# Fitting a minibinder to an acidic face of a DUF2795 protein

An exposed isoleucine sits on a helix of the target, a DUF2795 domain-containing protein from Actinomycetota, offering a hydrophobic knob on a largely acidic surface.

Target sequence: MEYGSFRAEEFGDLQRLIDGLFYDRHAIDRLDLIVQAEILDLAPDLMEIVNLLPPGYYDRQSLCDQLNSALAAHGWGAVYGTVE

Starting minibinder, 93 residues: DGVDYPRFPNQLYRLLRDIMSGEGAEEAFYEIISILDEAIAEASPEKAEHMERFREAMENYLEIFLSNGGHLSEEVKQQILKDAREFVKALQQ

Folding the sequences together gives this model.
């Protein structure tokens, strides 16, 4: 079991990012995601996961699926949990 | 405060996306300034101070944008995002 270079509070910023993106929208593109992630000042390892996402159009479920897949690939899903 | 998550910051994020893309950037600058003017009139003095500083920064970046034929360098874009980050953090205190 491996920890990222971030704390549980910093992991919560990822959920806040998702909530903010979809507050009043059903879908966003990658540029929306990057801009908001930069402003939220995600921990470097979390920002790396966001940067790994391919170009495209995301609804909430597809974004969470991609982020959770990346978290699992880093072994962080078991330690920190998932986003929804 | 931070509990009204966060209608104002979501408008800001979308307008900043337009600025970063260059599509509709001039209109986005003016809309950000307009939203800030409205928000300043209703904000606590502490939050109004942060809004006024960010508003001034947006006016300065708009001037740079217009002076450079509707273009922003990557360096200026990164500075805009840094100022936005500091502003959003200040509103959440």
């Amino acid at each position: 079991m491996e920890y990222g270079s971030f704390r549980a509070e910093e992991f919560g910023d990822l959920q806040r990012l998702i909530d903010g993106l979809f507050y009043d929208r059903h879908a966003i593109d990658r540029l929306d995601l990057i801009v908001q992630a930069e402003i939220l000042d995600l921990a470097p390892d979390l920002m790396e996961i966001v940067n790994l996402l391919p170009p495209g159009y995301y609804d909430r479920q597809s974004l969470c699926d991609q982020l959770n897949s990346a978290l699992a690939a880093h072994g962080w899903g078991a330690v920190y949990g998932t986003v929804e | 405060d931070g509990v009204d998550y966060p209608r104002f910051p979501n408008q800001l994020y979308r307008l900043l996306r337009d600025i970063m893309s260059g599509e509709g950037a001039e209109e986005a600058f003016y809309e950000i300034i307009s939203i800030l003017d409205e928000a300043i009139a209703e904000a606590s003095p502490e939050k109004a101070e942060h809004m006024e500083r960010f508003r001034e920064a947006m006016e300065n970046y708009l001037e740079i944008f217009l002076s450079n034929g509707g273009h922003l360098s990557e360096e200026v874009k990164q500075q805009i995002l840094k100022d936005a980050r500091e502003f959003v953090k200040a509103l959440q205190q």

At the start, binder helices 1 and 4 surround that isoleucine, Ile39. All structures and outcomes here are computed rather than measured, with each verdict on binding drawn from a predicted score for the interface. Each design is made from, and compared with, the best so far, called the incumbent.

## 1. Y5D

Binder Tyr5, on helix 1, only grazes target Arg16 and Tyr23. What does Y5D do?

Computed binding goes up, and this design becomes the incumbent. Asp5 makes no lasting contact, while binder Pro6 replaces Asn10 against target Tyr23. These small shifts do not clearly explain the gain.

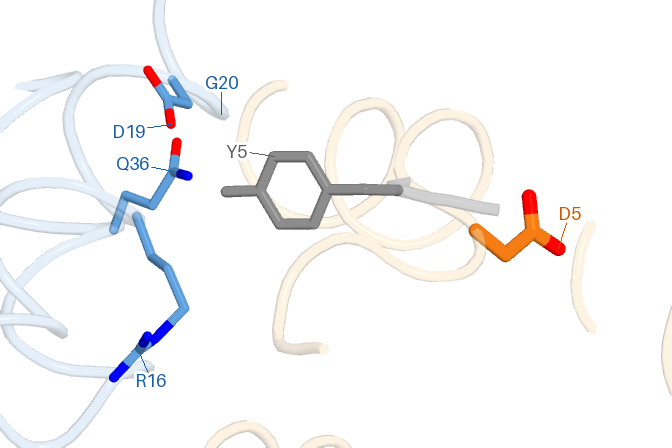
Y5D, with the old side chain gray, the new one orange, and target Arg16, Asp19, Gly20 and Gln36 blue. Dashes in these pictures mark polar contacts in a single prediction; only those that persist from model to model count as bonds in the text.

## 2. P9L

Binder Pro9 lies in helix 1 without a stable target contact. Does P9L matter?

Predicted binding is improved, and the change is kept. Leu9 also lacks a partner, but binder Asn10 returns to target Tyr23 and loses a hydrogen bond to the target's Gly20 backbone. Leucine suits a helix better than proline, so the benefit may be indirect.

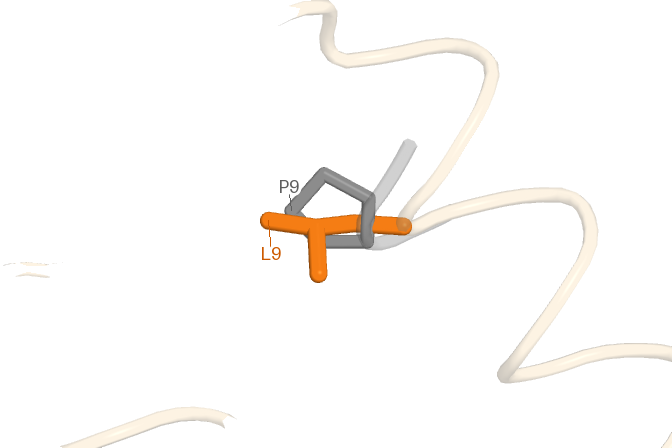
P9L, with no target residue near enough to draw.

## 3. Y13F

Binder Tyr13, on helix 1, rests against target Gln36 and Ile39. What happens when Y13F removes its hydroxyl?

Predicted binding is essentially unchanged, and the incumbent stays. Phe13 keeps both partners and adds target Leu40, while binder Leu16 reaches target Ile39. The hydroxyl appears dispensable.

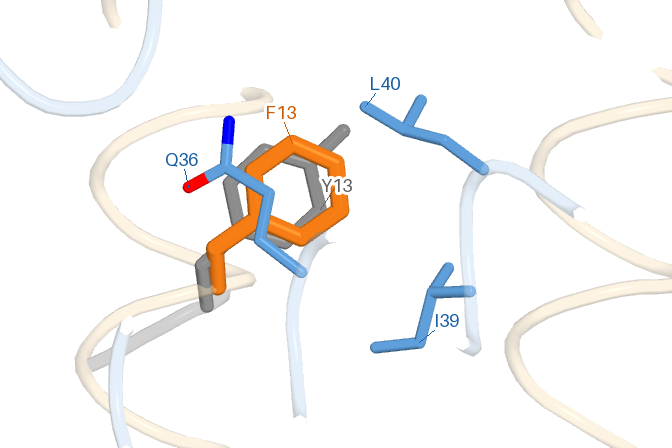
Y13F beside target Gln36, Ile39 and Leu40.

## 4. L81R

On helix 4, binder Leu81 lies against target Glu38 and Ile39. How does L81R fare?

The design is inferior by the score. Arg81 forms a salt bridge with Glu38 but leaves Ile39, and binder Arg85 loses its bridges to target Glu38 and Asp41 and its backbone hydrogen bond. The new arginine probably competes with an already well-placed one.

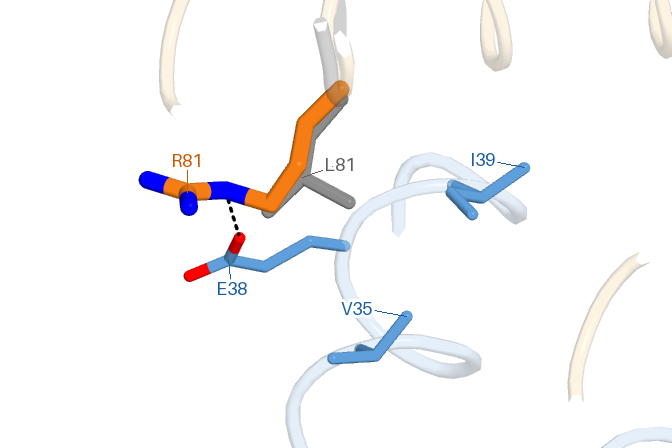
L81R with target Val35, Glu38 and Ile39.

## 5. R17T

Binder Arg17, on helix 1, forms salt bridges with target Asp29 and Asp32 and leans on Leu31 and Asp32. What follows from R17T?

Computed binding goes down. Thr17 still touches Leu31 and Asp32, but a short, neutral side chain cannot form the salt bridges, which likely accounts for the loss.

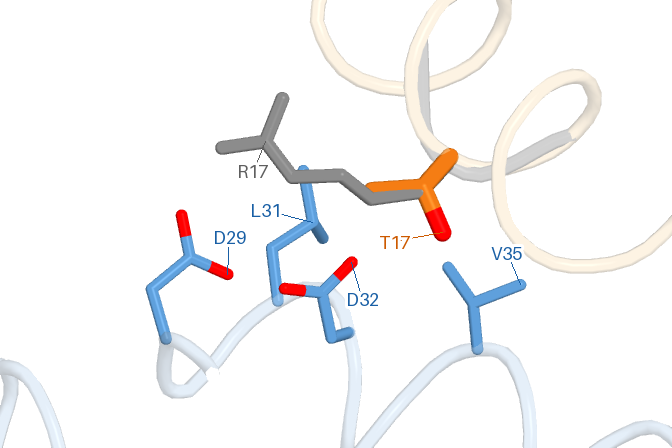
R17T with target Asp29, Leu31, Asp32 and Val35.

## 6. A41E

Binder Ala41, on helix 2, has no consistent contact with the target. Does A41E make a difference?

The design is about level with the incumbent and is not kept. Glu41 finds no target partner either, so its charge presumably lies too far away to matter here.

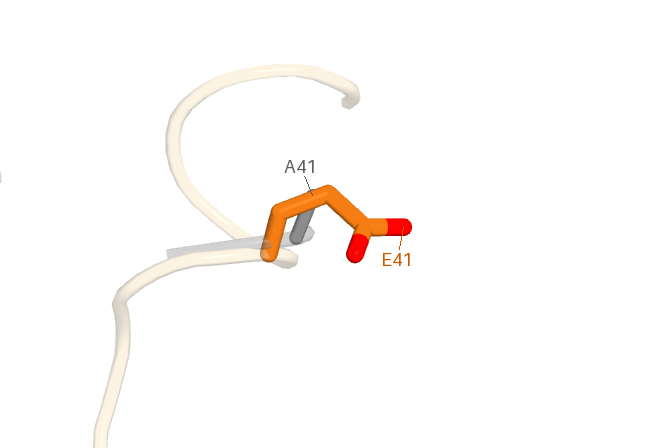
A41E, with no target residue in drawing range.

## 7. R14V

Binder Arg14, on helix 1, pairs with target Asp24 but also lies against the like-charged target Arg25. How does R14V shift the balance?

Predicted binding is reduced. Val14 merely brushes Arg25, and the salt bridge is gone. Arginine's reach and charge pairing seem to outweigh any repulsion.

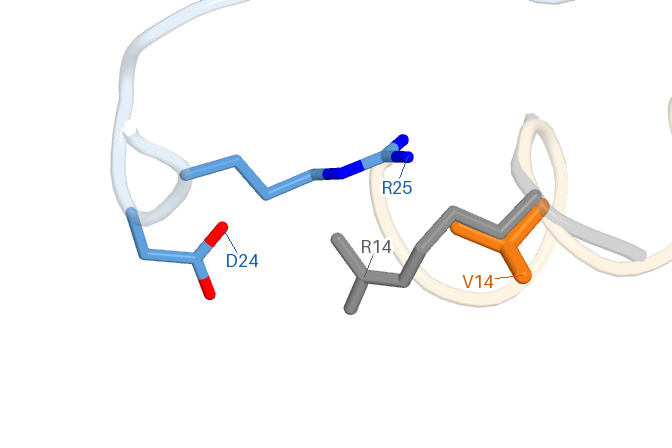
R14V near target Asp24 and Arg25.

## 8. R17M

Binder Arg17 touches target Leu31 as well as pairing with Asp29 and Asp32. What comes of R17M, which offers length without charge?

Computed binding drops sharply. Met17 retains only a contact with Asp32. Lost salt bridges are again the likely cause, though the contacts do not fully explain why methionine fares worse than threonine.

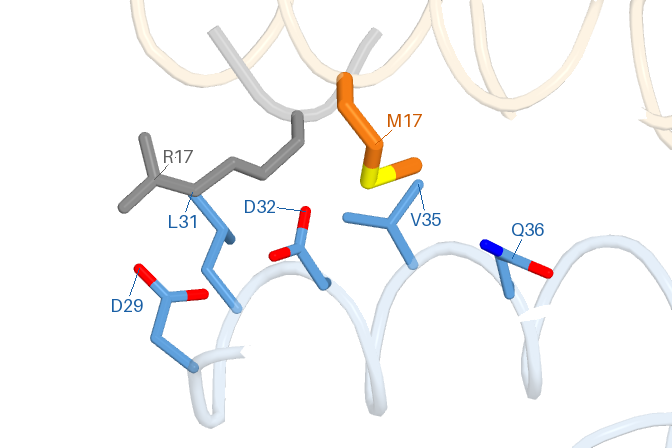
R17M among target Asp29, Leu31, Asp32, Val35 and Gln36.

## 9. R14K, A84F and R85K

Binder Arg14 pairs with target Asp24. On helix 4, Ala84 touches target Ile39, and Arg85 bridges target Glu38 and Asp41. What do R14K, A84F and R85K do together?

The design is far inferior by the score, and no reliable binding arrangement emerges. Phenylalanine may crowd Ile39, and lysine may not reproduce arginine's hydrogen bonding, but the effects cannot be separated.

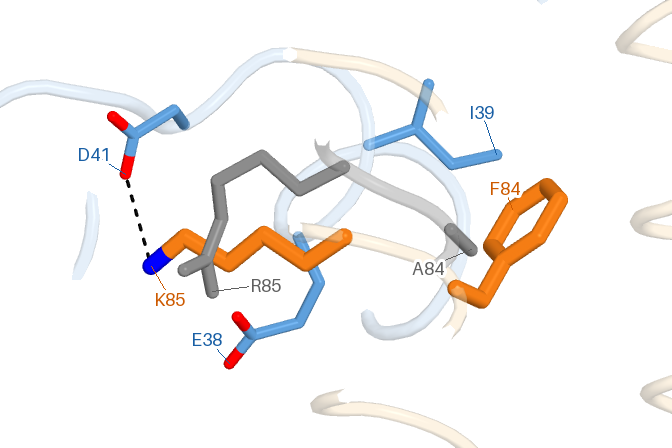
R85K and A84F with target Glu38, Ile39 and Asp41.

## 10. R17E

R17E reverses the binder charge that faces target Asp29 and Asp32. What is the result?

Predicted binding is reduced. Glu17 sits near the like-charged Asp32, although it pairs with target Arg25, touches Val35 and hydrogen bonds to Gln36. Binder Asn10 gains a hydrogen bond to target Asp24, while binder Arg85 loses its bridge to target Asp41. The new partners apparently compensate only in part.

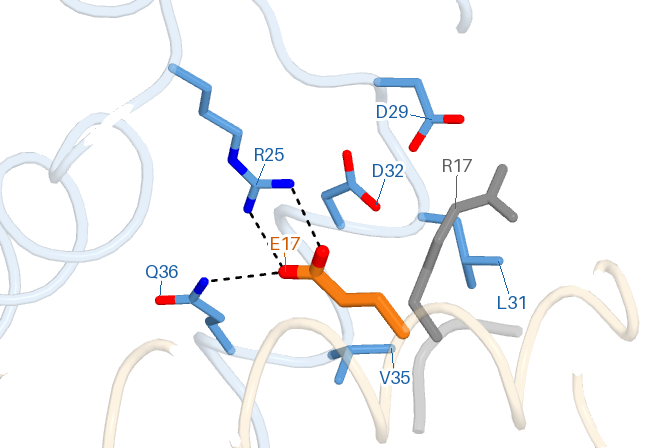
R17E with target Arg25, Asp29, Leu31, Asp32, Val35 and Gln36.

## 11. Y13R

Binder Tyr13 covers target Gln36 and Ile39, with acidic residues nearby. How does Y13R compare?

Computed binding goes down. Arg13 keeps those contacts, adds target Leu21 and Val35, and pairs with Asp32, but approaches the positive Arg25. Binder Met20 leaves Val35, and binder Leu81 and Ala84 leave Ile39. The disturbed hydrophobic packing probably costs more than the salt bridge returns.

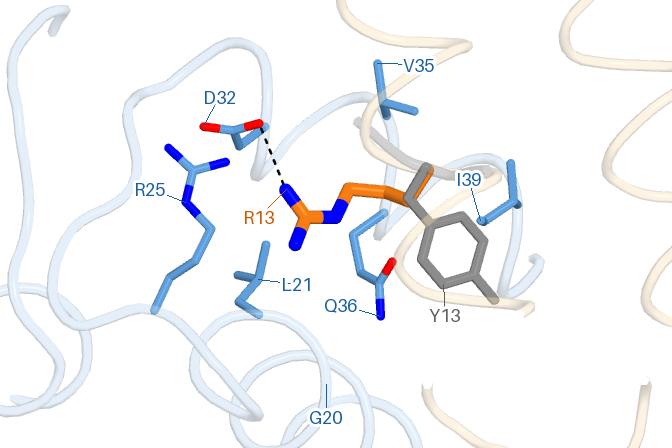
Y13R with target residues including Leu21, Arg25, Asp32, Val35, Gln36 and Ile39.

## 12. R85V

Binder Arg85 bridges target Glu38 and Asp41, hydrogen bonds to the Glu38 backbone and lies against Ile39. What does R85V bring?

Predicted binding is greatly reduced. The binder docks differently, with Val85 against target Asp32, Val35 and Gln36. This suggests that arginine's polar network helps set the binder's orientation.

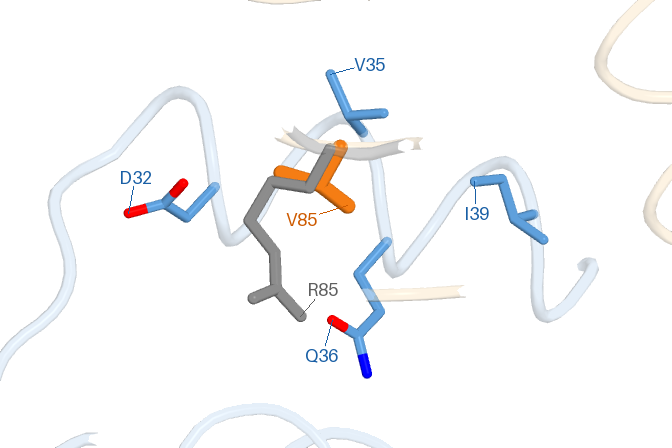
R85V, with the old binder laid onto the new pose, beside target Asp32, Val35, Gln36 and Ile39.

## 13. G70N

Binder Gly70 sits in a loop and has no regular target partner. What is the effect of G70N?

Computed binding holds about steady, so the incumbent remains. Asn70 does not engage the target either, and the loop seems to tolerate it.

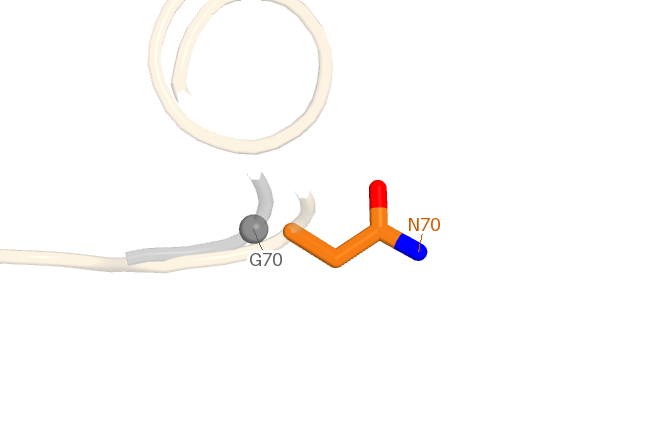
G70N, with no target residue close enough to show.

## 14. M20I

In the incumbent, binder Met20 on helix 1 touches target Leu31 and Val35. How does the branched side chain of M20I do?

Predicted binding is about the same, and the change is not adopted. Ile20 keeps only Val35, suggesting that a hydrophobic contact there is sufficient.

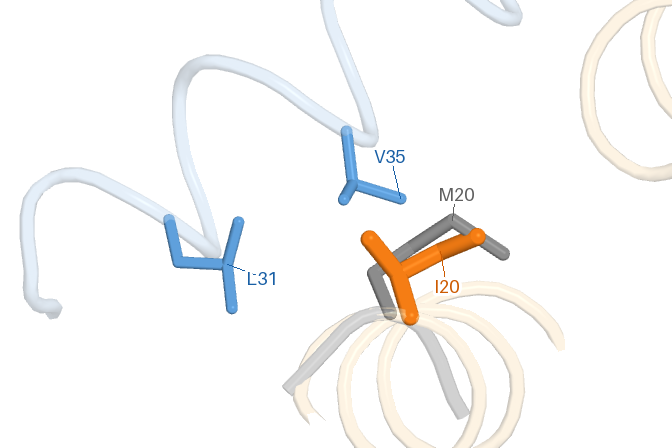
M20I beside target Leu31 and Val35.

## 15. Y13F, A41E and Q92N

Binder Tyr13 meets target Gln36 and Ile39, whereas binder Ala41 and Gln92, the latter on helix 4, lack stable contacts. What does combining Y13F, A41E and Q92N give?

The design roughly ties with the incumbent, which stays. Phe13 adds target Leu40 and binder Leu16 meets Ile39, but binder Arg85 loses its salt bridges. Gains and losses may cancel.

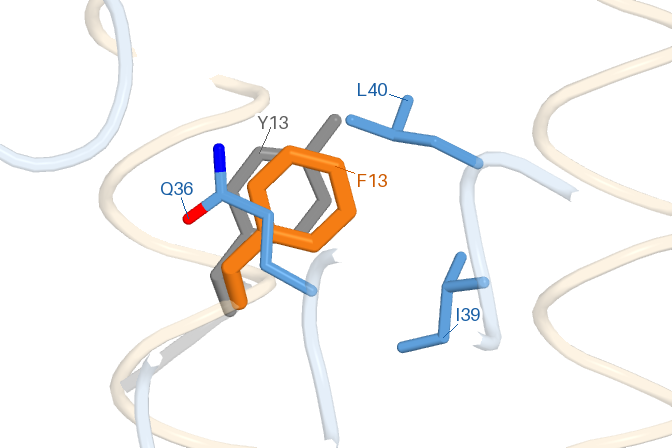
Y13F in this combination, with target Gln36, Ile39 and Leu40.

## 16. Y13K, A84K and V88A

Binder Tyr13 on helix 1 and Ala84 and Val88 on helix 4 all touch target Ile39. What happens with Y13K, A84K and V88A?

Computed binding goes down steeply, and the binder cannot be placed with confidence. Adding charges and trimming valine plausibly spoils the nonpolar pocket around Ile39, though no single change can be blamed.

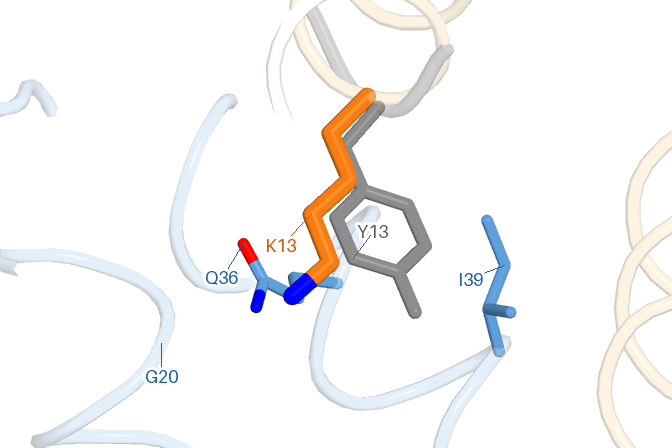
Y13K, laid onto the earlier design's pose, with target Gly20, Gln36 and Ile39.

## 17. R14L, M20R and K89E

Binder Arg14 pairs with target Asp24, Met20 touches target Leu31 and Val35, and Lys89 on helix 4 pairs with target Asp41. Where do R14L, M20R and K89E lead?

By the score, this design is far inferior, and its placement is uncertain. Together the changes remove partners for the target's acids and put charge against a hydrophobic patch, either of which could contribute.

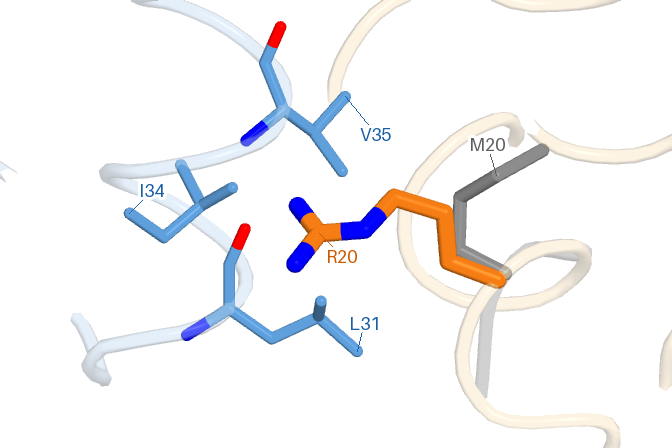
M20R, laid onto the earlier design's pose, with target Leu31, Ile34 and Val35.

## 18. M20L, L81R and V88E

Binder Met20 meets target Leu31 and Val35, while binder Leu81 and Val88 flank target Ile39. How do M20L, L81R and V88E fare?

Predicted binding is much reduced, leaving no trustworthy model of the complex. L81R is unfavorable alone, and Glu88 may add the cost of a charge beside Ile39, but its share is not isolated.

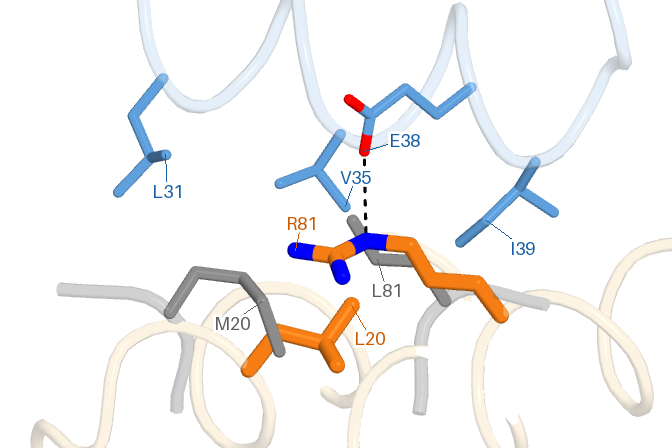
L81R and M20L with target Leu31, Val35, Glu38 and Ile39.

## 19. D5Y, Y13F and A41E

Binder Asp5 and Ala41 have no lasting contacts, and Tyr13 rests on target Gln36 and Ile39. What do D5Y, Y13F and A41E do together?

The design is superior by the score and becomes the incumbent. Phe13 adds target Leu40, binder Leu16 reaches Ile39, and binder Asn10 hydrogen bonds to target Asp24. Binder Tyr5 and Glu41 have no steady partners. Extra packing with the Arg85 bridges intact may explain the gain, but no single change earns the credit. Because D5Y undoes an earlier improvement, the effect of position 5 seems to depend on context.

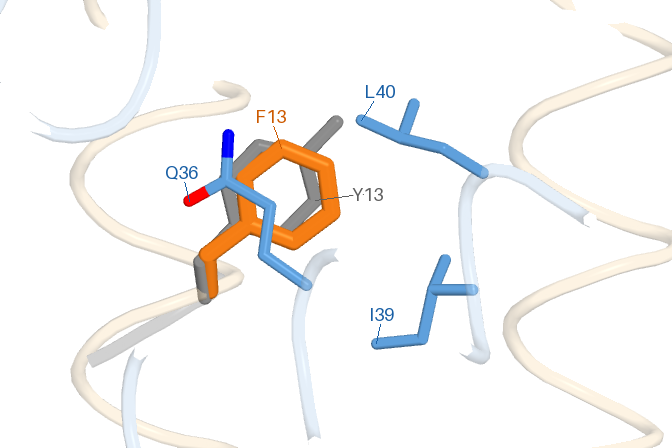
Y13F in this design, with target Gln36, Ile39 and Leu40.

## What this target wants

Design 19 is the best overall, with predicted binding far above the start and a confidently modelled interface. It carries P9L, Y13F and A41E.

Final sequence: DGVDYPRFLNQLFRLLRDIMSGEGAEEAFYEIISILDEAIEEASPEKAEHMERFREAMENYLEIFLSNGGHLSEEVKQQILKDAREFVKALQQ

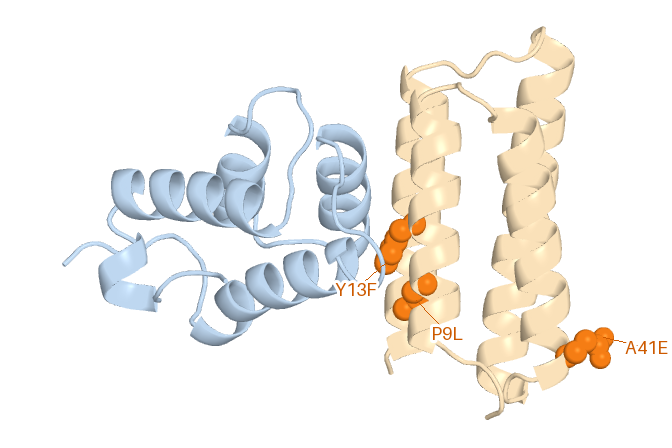
The final complex, with the target pale blue, the binder pale orange, and side chains that differ from the start as orange spheres.

The predictions favor a nonpolar pocket around target Ile39, built from an aromatic ring at binder position 13 together with Leu16, Leu81, Ala84 and Val88. At binder position 20, either methionine or isoleucine serves to cover target Val35. At position 9, leucine is preferred to proline, perhaps because it supports helix 1.

Around this core, they favor long, positive binder side chains: Arg14 for target Asp24, Arg17 for target Asp29 and Asp32, and Arg85 for target Glu38 and Asp41. Binder Lys89 also pairs with Asp41, though it is never changed alone.

The predictions argue against replacing those arginines or bringing charge into the pocket. Even on this acidic surface, a new salt bridge can come with lower computed binding when it disturbs existing packing or charge pairs.